The target was the bifunctional protein GlmU: MQAIILAGGKGRRLLPYTTVLPKPLMPIGDYSILEVILRQLKHYGFGRVTISTGYLHELIHAYLNSNKSLGLELSYSHEDSPLGTIGPLRLLEKLDDTFLVMNGDILTDINYRNLIESHKKKKAVATVATYQRDVNIDFGVLEKGADQKIVAFKEKPTFHFDVSMGVYVFSKKILDYVPDGEPFGFDQLMYTLTGEKAAVYSYPHTGYWLDIGRPDDYARSIEEFERYKDRFLP

The starting nanobody, numbered sequentially along its chain, was: EVQLVESGGGLVQTGGSLRLSCTASGSISRFNLMGWYRQVPGTQYELVAGILLRTLTLYEDSVKGRFTISRDNAKNTLYLQMNSLKPEDTGMYYCAGFIAAKLSDSWGQGTQVTVSS

Backbone model:
Amino acid sequence: MQAIILAGGKGRRLLPYTTVLPKPLMPIGDYSILEVILRQLKHYGFGRVTISTGYLHELIHAYLNSNKSLGLELSYSHEDSPLGTIGPLRLLEKLDDTFLVMNGDILTDINYRNLIESHKKKKAVATVATYQRDVNIDFGVLEKGADQKIVAFKEKPTFHFDVSMGVYVFSKKILDYVPDGEPFGFDQLMYTLTGEKAAVYSYPHTGYWLDIGRPDDYARSIEEFERYKDRFLP
Amino acid sequence: EVQLVESGGGLVQTGGSLRLSCTASGSISRFNLMGWYRQVPGTQYELVAGILLRTLTLYEDSVKGRFTISRDNAKNTLYLQMNSLKPEDTGMYYCAGFIAAKLSDSWGQGTQVTVSS
């Protein structure tokens, strides 16, 4: 099985001062986030992993070289200018018919094998891992009709949304929609695929999903990782 | 709480060498990132050299090949070997470490390095 880890984003400050690290190298326990992801992928039977890098790519290379030997075939794809979240896939030469793509700054306990199997079973073009987020509005919410007439009222409602976790499975066919040599993001891909009524499915995940790039999620991920280490590194 | 104490600063001529030491009151193996910082006048601290996750050494571009960071876990001590010193290396050097599990950092009081022309 093949995976692509998107590690090309800008860095994040580790301390309040000046140390800037690529998000995949942010520490969690005794590991980087990137190493946790790679250990998970090995556990689920992935043999080939491509790291898509951009700014600070030398640090990611040095880290993986000094932290040897997960038994994975690692390769790198480097973009000189930003191509977005999906655009870098056009740079890859040996894509399998079905492959995983994910952000390099996520702590999750998703079963990547089951995600791939779900994609194949549904004969999907794309499968998006999703997580439910709730939004509470701490006020009365009004619906307005024509001419400012108030037609409905809800006191302090909670809204439920399924959001993208930054974990995807794609069929190679998605490249037919990706322009060559230009920036192309996940949002543009989703607008295109849904507009074409392509076979795009969600894969709901109810376990853990924490985006290290969000400050609140990083603090929480440190606590959850230490408490549930065997769940993240089976 | 881990306390850090720097030593080894001083006055040296261009081309000379200094070795900075940072001794911790507790185990340094618990730091996810530990390193040497230099204060840039009028702005903020810069990482000069660091050890990330016990394995990756980081260096500011201007010091690569001249400075070497190392540590001795048994002595709870971090070192910075500074060779081929230049006047632009002059500054206050701080030892600092970050413990992710506590979302906290520890800083020393600093040691002055002065490189004369």
């Amino acid at each position: 099985m093949q995976a692509i880890i998107l590690a090309g984003g800008k860095g994040r400050r580790l301390l309040p001062y000046t140390t800037v690290l690529p998000k995949p190298l942010m520490p969690i326990g005794d590991y980087s986030i990137l190493e946790v992801i790679l250990r998970q992928l090995k556990h689920y039977g992935f043999g080939r992993v491509t790291i898509s890098t951009g700014y600070l790519h030398e640090l990611i290379h040095a880290y993986l070289n000094s932290n040897k030997s997960l038994g994975l075939e690692l390769s790198y794809s480097h973009e000189d200018s930003p191509l977005g979240t999906i655009g870098p896939l056009r740079l890859l030469e040996k894509l399998d018919d079905t492959f995983l793509v994910m952000n390099g700054d996520i702590l999750t306990d998703i079963n990547y094998r089951n995600l791939i199997e779900s994609h194949k079973k549904k004969k999907a073009v794309a499968t998006v891992a999703t997580y439910q987020r709730d939004v509470n509005i701490d006020f009365g919410v009004l619906e307005k009709g024509a001419d400012q007439k108030i037609v409905a009222f809800k006191e302090k409602p909670t809204f439920h949304f399924d959001v993208s976790m930054g974990v995807y499975v794609f069929s190679k066919k998605i490249l037919d929609y990706v322009p060559d040599g230009e920036p192309f993001g996940f949002d543009q891909l989703m607008y295109t695929l849904t507009g074409e009524k392509a076979a795009v499915y969600s894969y709901p995940h109810t376990g853990y999903w924490l985006d290290i790039g969000r400050p609140d999620d990083y603090a929480r991920s440190i606590e959850e990782f230490e408490r549930y280490k065997d769940r993240f590194l089976p | 709480e881990v306390q850090l104490v720097e030593s080894g600063g001083g006055l040296v001529q261009t081309g000379g060498s200094l070795r900075l030491s940072c001794t911790a009151s507790g185990s340094i193996s618990r730091f996810n990132l530990m390193g040497w910082y230099r204060q840039v006048p009028g702005t903020q601290y810069e990482l000069v050299a660091g050890i990330l996750l016990r394995t990756l050494t980081l260096y500011e571009d201007s010091v690569k090949g001249r400075f070497t960071i190392s540590r001795d876990n048994a002595k709870n001590t971090l070192y910075l070997q500074m060779n081929s010193l230049k006047p632009e290396d002059t500054g206050m050097y701080y030892c600092a470490g970050f413990i992710a599990a506590k979302l906290s950092d520890s800083w020393g009081q600093g040691t002055q390095v002065t490189v004369s022309s």

All structures and outcomes here are computational predictions, with no experiment behind them.

The first mutant paired L56N with L58F: a probable impairment of binding. In CDR2, L56 had rested against the target's A62 and Y63, while L58 only grazed its L21 and L59. The mutant could not be placed reliably, but polar asparagine may have been a poor fit for that helical surface.

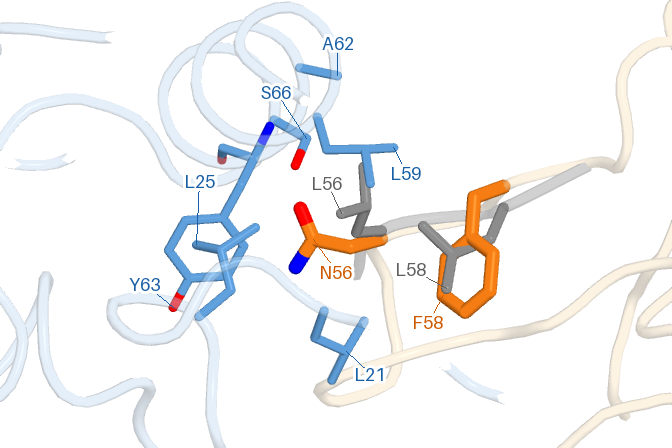
L56N and L58F laid onto the earlier pose near target L59, A62 and Y63, with old side chains gray, new ones orange and target residues blue. In every panel, a dashed line is a polar contact in that particular model; the text goes by what most predictions agree on, which may be fewer bonds.

L33M with L53F was predicted to reduce affinity. L33 in CDR1 had touched target L14 and T19, and L53 in CDR2 had nestled among target P27, Y31, S32 and Y63. No dependable pose emerged. Both replacements were hydrophobic, so shape may have mattered.

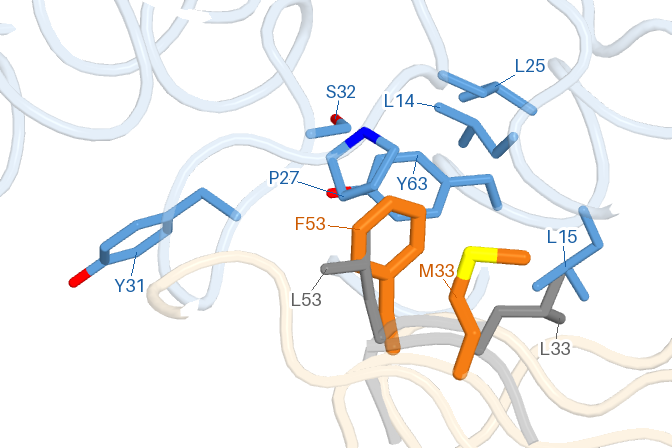
L53F and L33M near target L14, P27, Y31 and Y63.

The binder carrying L58Y and A100V fell far below the current lead, still the starting design, in predicted binding. Both original residues had been peripheral, with A100 in CDR3 just brushing target P27, Y218 and I222. Extra bulk may have been unwelcome, though the pose was too uncertain to tell.

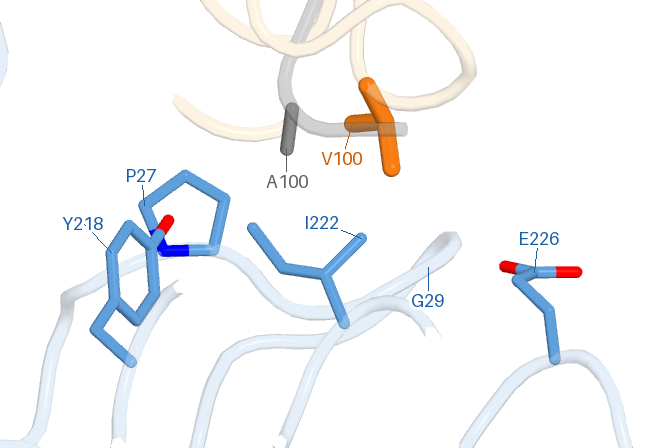
A100V laid onto the earlier pose near target P27, Y218 and I222.

The N32Y and A101W mutant seemed, in the model, to bind less strongly. N32 had leaned on target P27 and hydrogen-bonded to the backbone of G29, while A101 scarcely reached target I222. Two large rings could have crowded this area, but their placement was unresolved.

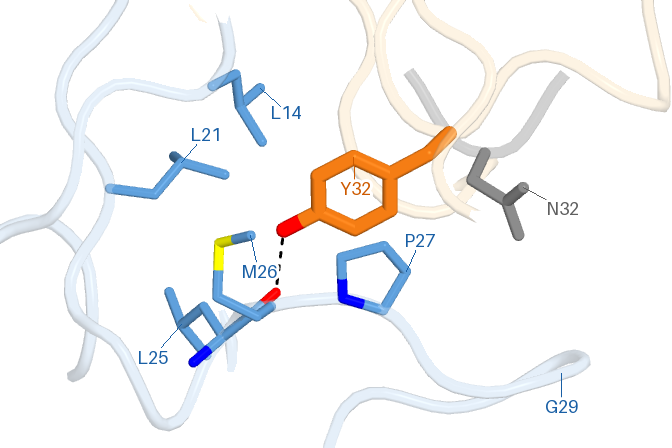
N32Y near target P27 and G29.

Combining N32S, T55V, F98Y and A101K was likely to give more avid binding, and this mutant became the current lead. The new lysine formed a salt bridge with target D30 and lay against G29 and E226, despite the target's like-charged K229 nearby. Valine, similar to threonine in shape but nonpolar, firmed up a faint contact with target Y63 and S66. Framework L47 also gained target T19.

Those gains may have outweighed two losses: the binder's S32 kept target P27 but gave up the hydrogen bond, and Y98 kept target L14 but not L15. No single edit could be credited.

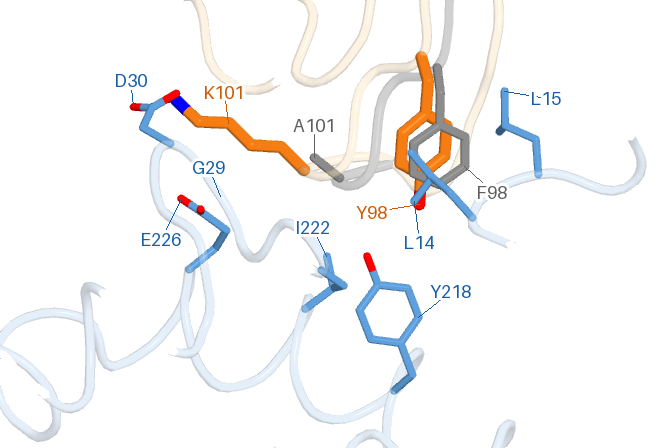
F98Y and A101K near target L14, L15, D30 and E226.

Next came L53T and L56M: a probable large impairment. The two leucines had covered the target from P27, Y31 and S32 across to A62 and Y63. The mutant found no clear pose, perhaps because small, polar threonine could not fill the space L53 had occupied.

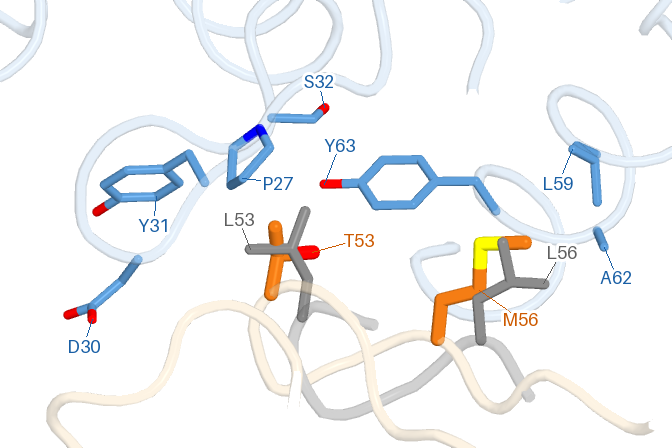
L53T and L56M near target Y31, A62 and Y63.

R54N with L103G was predicted to enhance affinity, and both edits were kept. R54 had formed a salt bridge with target D30, whereas asparagine made no lasting contact. L103 had sat against target A219 and I222, whereas glycine hardly reached I222. These losses did not explain the gain, although K101 may have made a second partner for D30 dispensable.

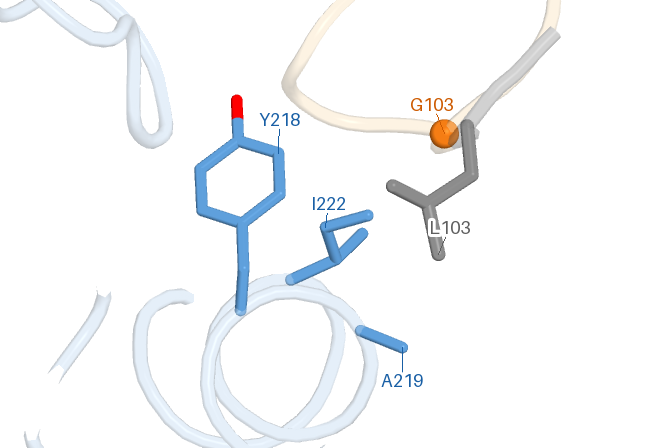
L103G near target Y218, A219 and I222.

With L33V and L53M, the binder badly underperformed the current lead in modelled binding. The shorter valine touched target Y17 instead of L14, and L47 lost target T19. Methionine kept the leucine's neighbours and added target P27, while Y98 picked up target L15. Losing the hold on L14 may have hurt, but the contacts offered no clear explanation for so large a drop.

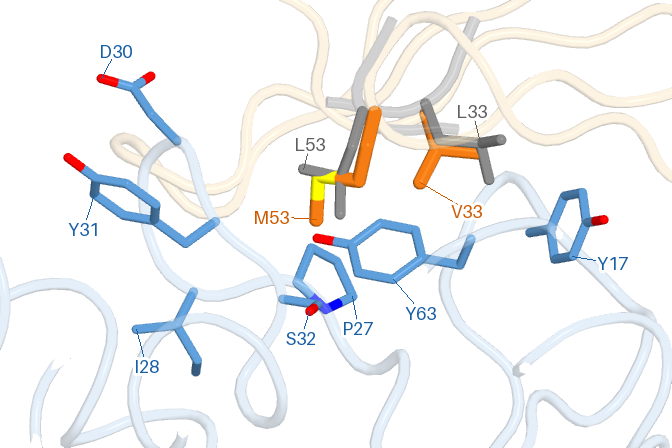
L53M and L33V near target Y17, P27, Y31 and Y63.

The mutant with S32R, L33M, Y98F and A100L appeared to bind far less strongly in the prediction. Arginine traded target P27 for a backbone hydrogen bond to G29. Positions 33 and 98 both moved off target L14 onto L15, as the larger L100 spread over L14, L15 and P27. K101 lost its salt bridge to target D30, and V55 left target S66. Added bulk may have displaced useful contacts.

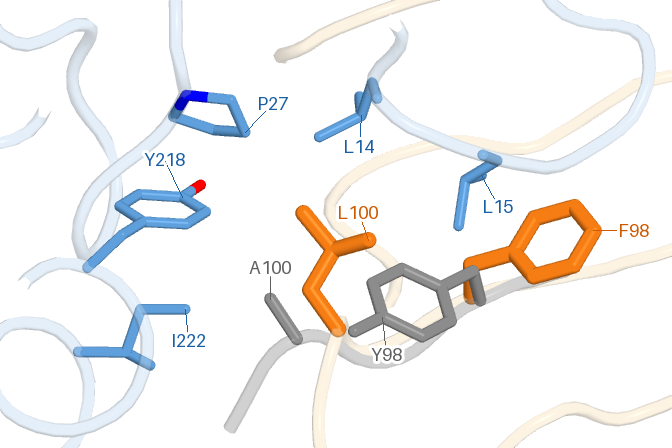
A100L and Y98F near target L14, L15 and P27, with the old binder laid onto the new pose.

The K102N and D105E mutant was expected to bind more avidly, and it took over as the current lead. Position 102 remained at the fringe of target I222, while the longer glutamate touched target L15 instead of P16. Y98 gained target L15 and a hydrogen bond to Y218, and L52 reached target L25, though L47 lost T19. The benefit may have come from this resettling of other residues.

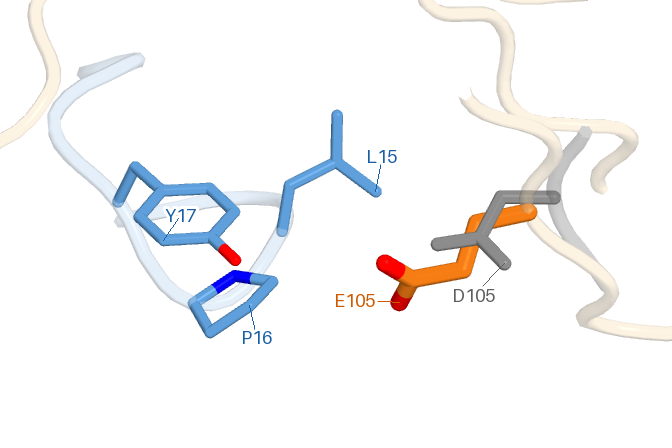
D105E near target L15, P16 and Y17.

S32N, V55T, K101P and G103I together: a probable large impairment. Asparagine recovered its hydrogen bond to target G29, but threonine loosened the contact with Y63 and S66. Proline gave up the D30 salt bridge and lay against target L14, M26, P27 and Y218, while isoleucine met Y218 and A219. The pose shifted, pulling L33 and framework Y37 off target T19, and Y98 off target L14 toward Y17. The new nonpolar contacts apparently could not compensate.

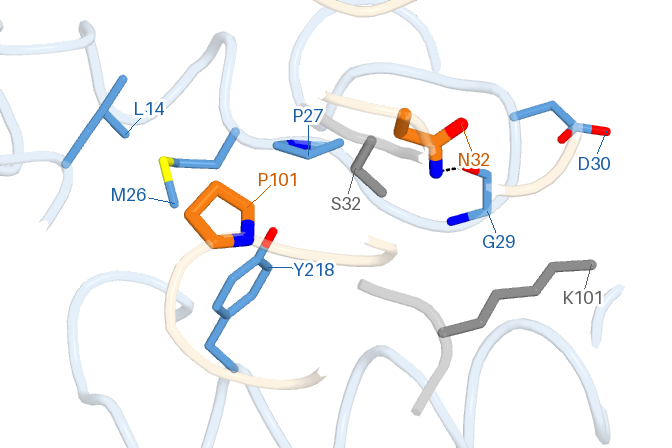
K101P and S32N near target P27, G29 and D30, with the old binder laid onto the new pose.

L33H with A100R was predicted to reduce affinity sharply. L33 had contacted target L14 and T19, and A100 target P27 and I28. The model settled on no trustworthy pose, plausibly because polar and charged groups were costly to bury on these largely nonpolar patches.

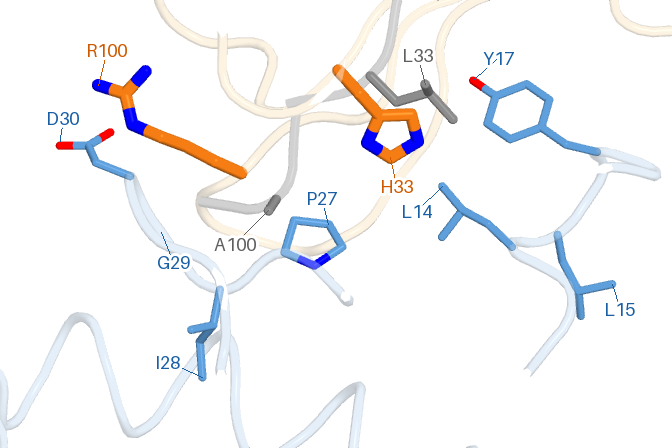
A100R and L33H near target L14, P27 and I28.

Carrying L56K and G103R, the binder trailed the current lead by a wide margin in computed binding. Lysine put a charge where leucine had covered target L59 and A62, and arginine added bulk beside target I222. Either could have been responsible, and the pose remained uncertain.

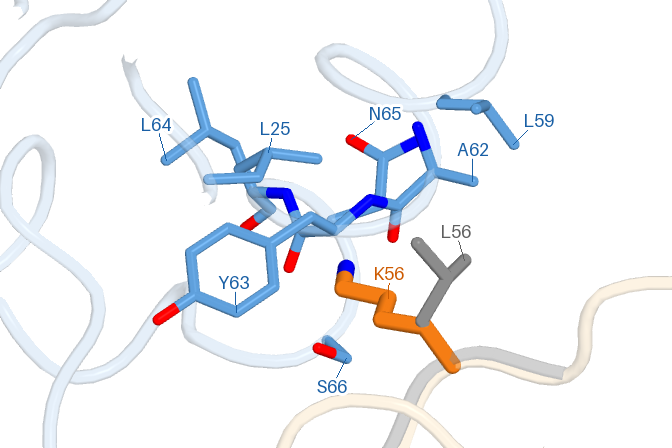
L56K laid onto the earlier pose near target L59, A62 and Y63.

The L52P and G103P mutant seemed to bind much less strongly in the model. P52 kept target L21 but lost L25, while P103 pressed against target I222. L53, L56 and Y98 lost target Y31, L59 and P27, respectively, despite some new contacts elsewhere. Proline's rigid backbone may have distorted the loops.

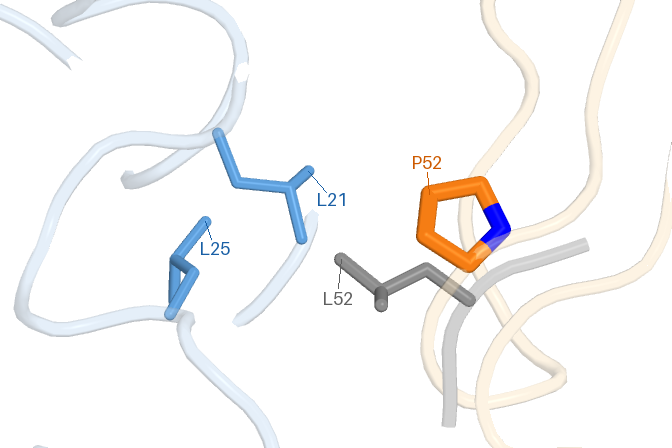
L52P near target L21 and L25.

The best design overall carried N32S, R54N, T55V, F98Y, A101K, K102N, L103G and D105E. It was predicted to bind far better than the start, with moderate confidence in its interface: EVQLVESGGGLVQTGGSLRLSCTASGSISRFSLMGWYRQVPGTQYELVAGILLNVLTLYEDSVKGRFTISRDNAKNTLYLQMNSLKPEDTGMYYCAGYIAKNGSESWGQGTQVTVSS

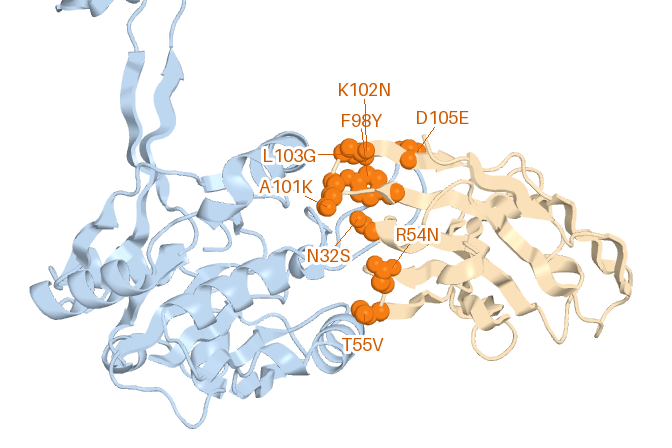
The final complex, with the target pale blue, the binder pale orange and side chains that differ from the start as orange spheres.

The predictions favored aliphatic side chains on this target's nonpolar patches. The binder's L33 covered target L14 and T19, L52 covered L21 and L25, and L53 sat among P27, Y31, S32 and Y63. Binder V55, L56 and L58 lined the target helix from L59 to S66. Framework Y37, Y45 and L47 supplied hydrogen bonds to target T18 and T19.

In CDR3, the favored combination was tyrosine at 98, covering target L14 and L15 and hydrogen-bonding to Y218, lysine at 101 for target D30, and glutamate at 105 beside target L15. Small residues were preferred at binder positions 32, 100 and 103.

The predictions argued against enlarging those small residues, putting prolines in the binding loops, or replacing the leucines at 33, 52, 53, 56 and 58, even with other hydrophobic residues. Since edits always came in groups, each preference remains an inference.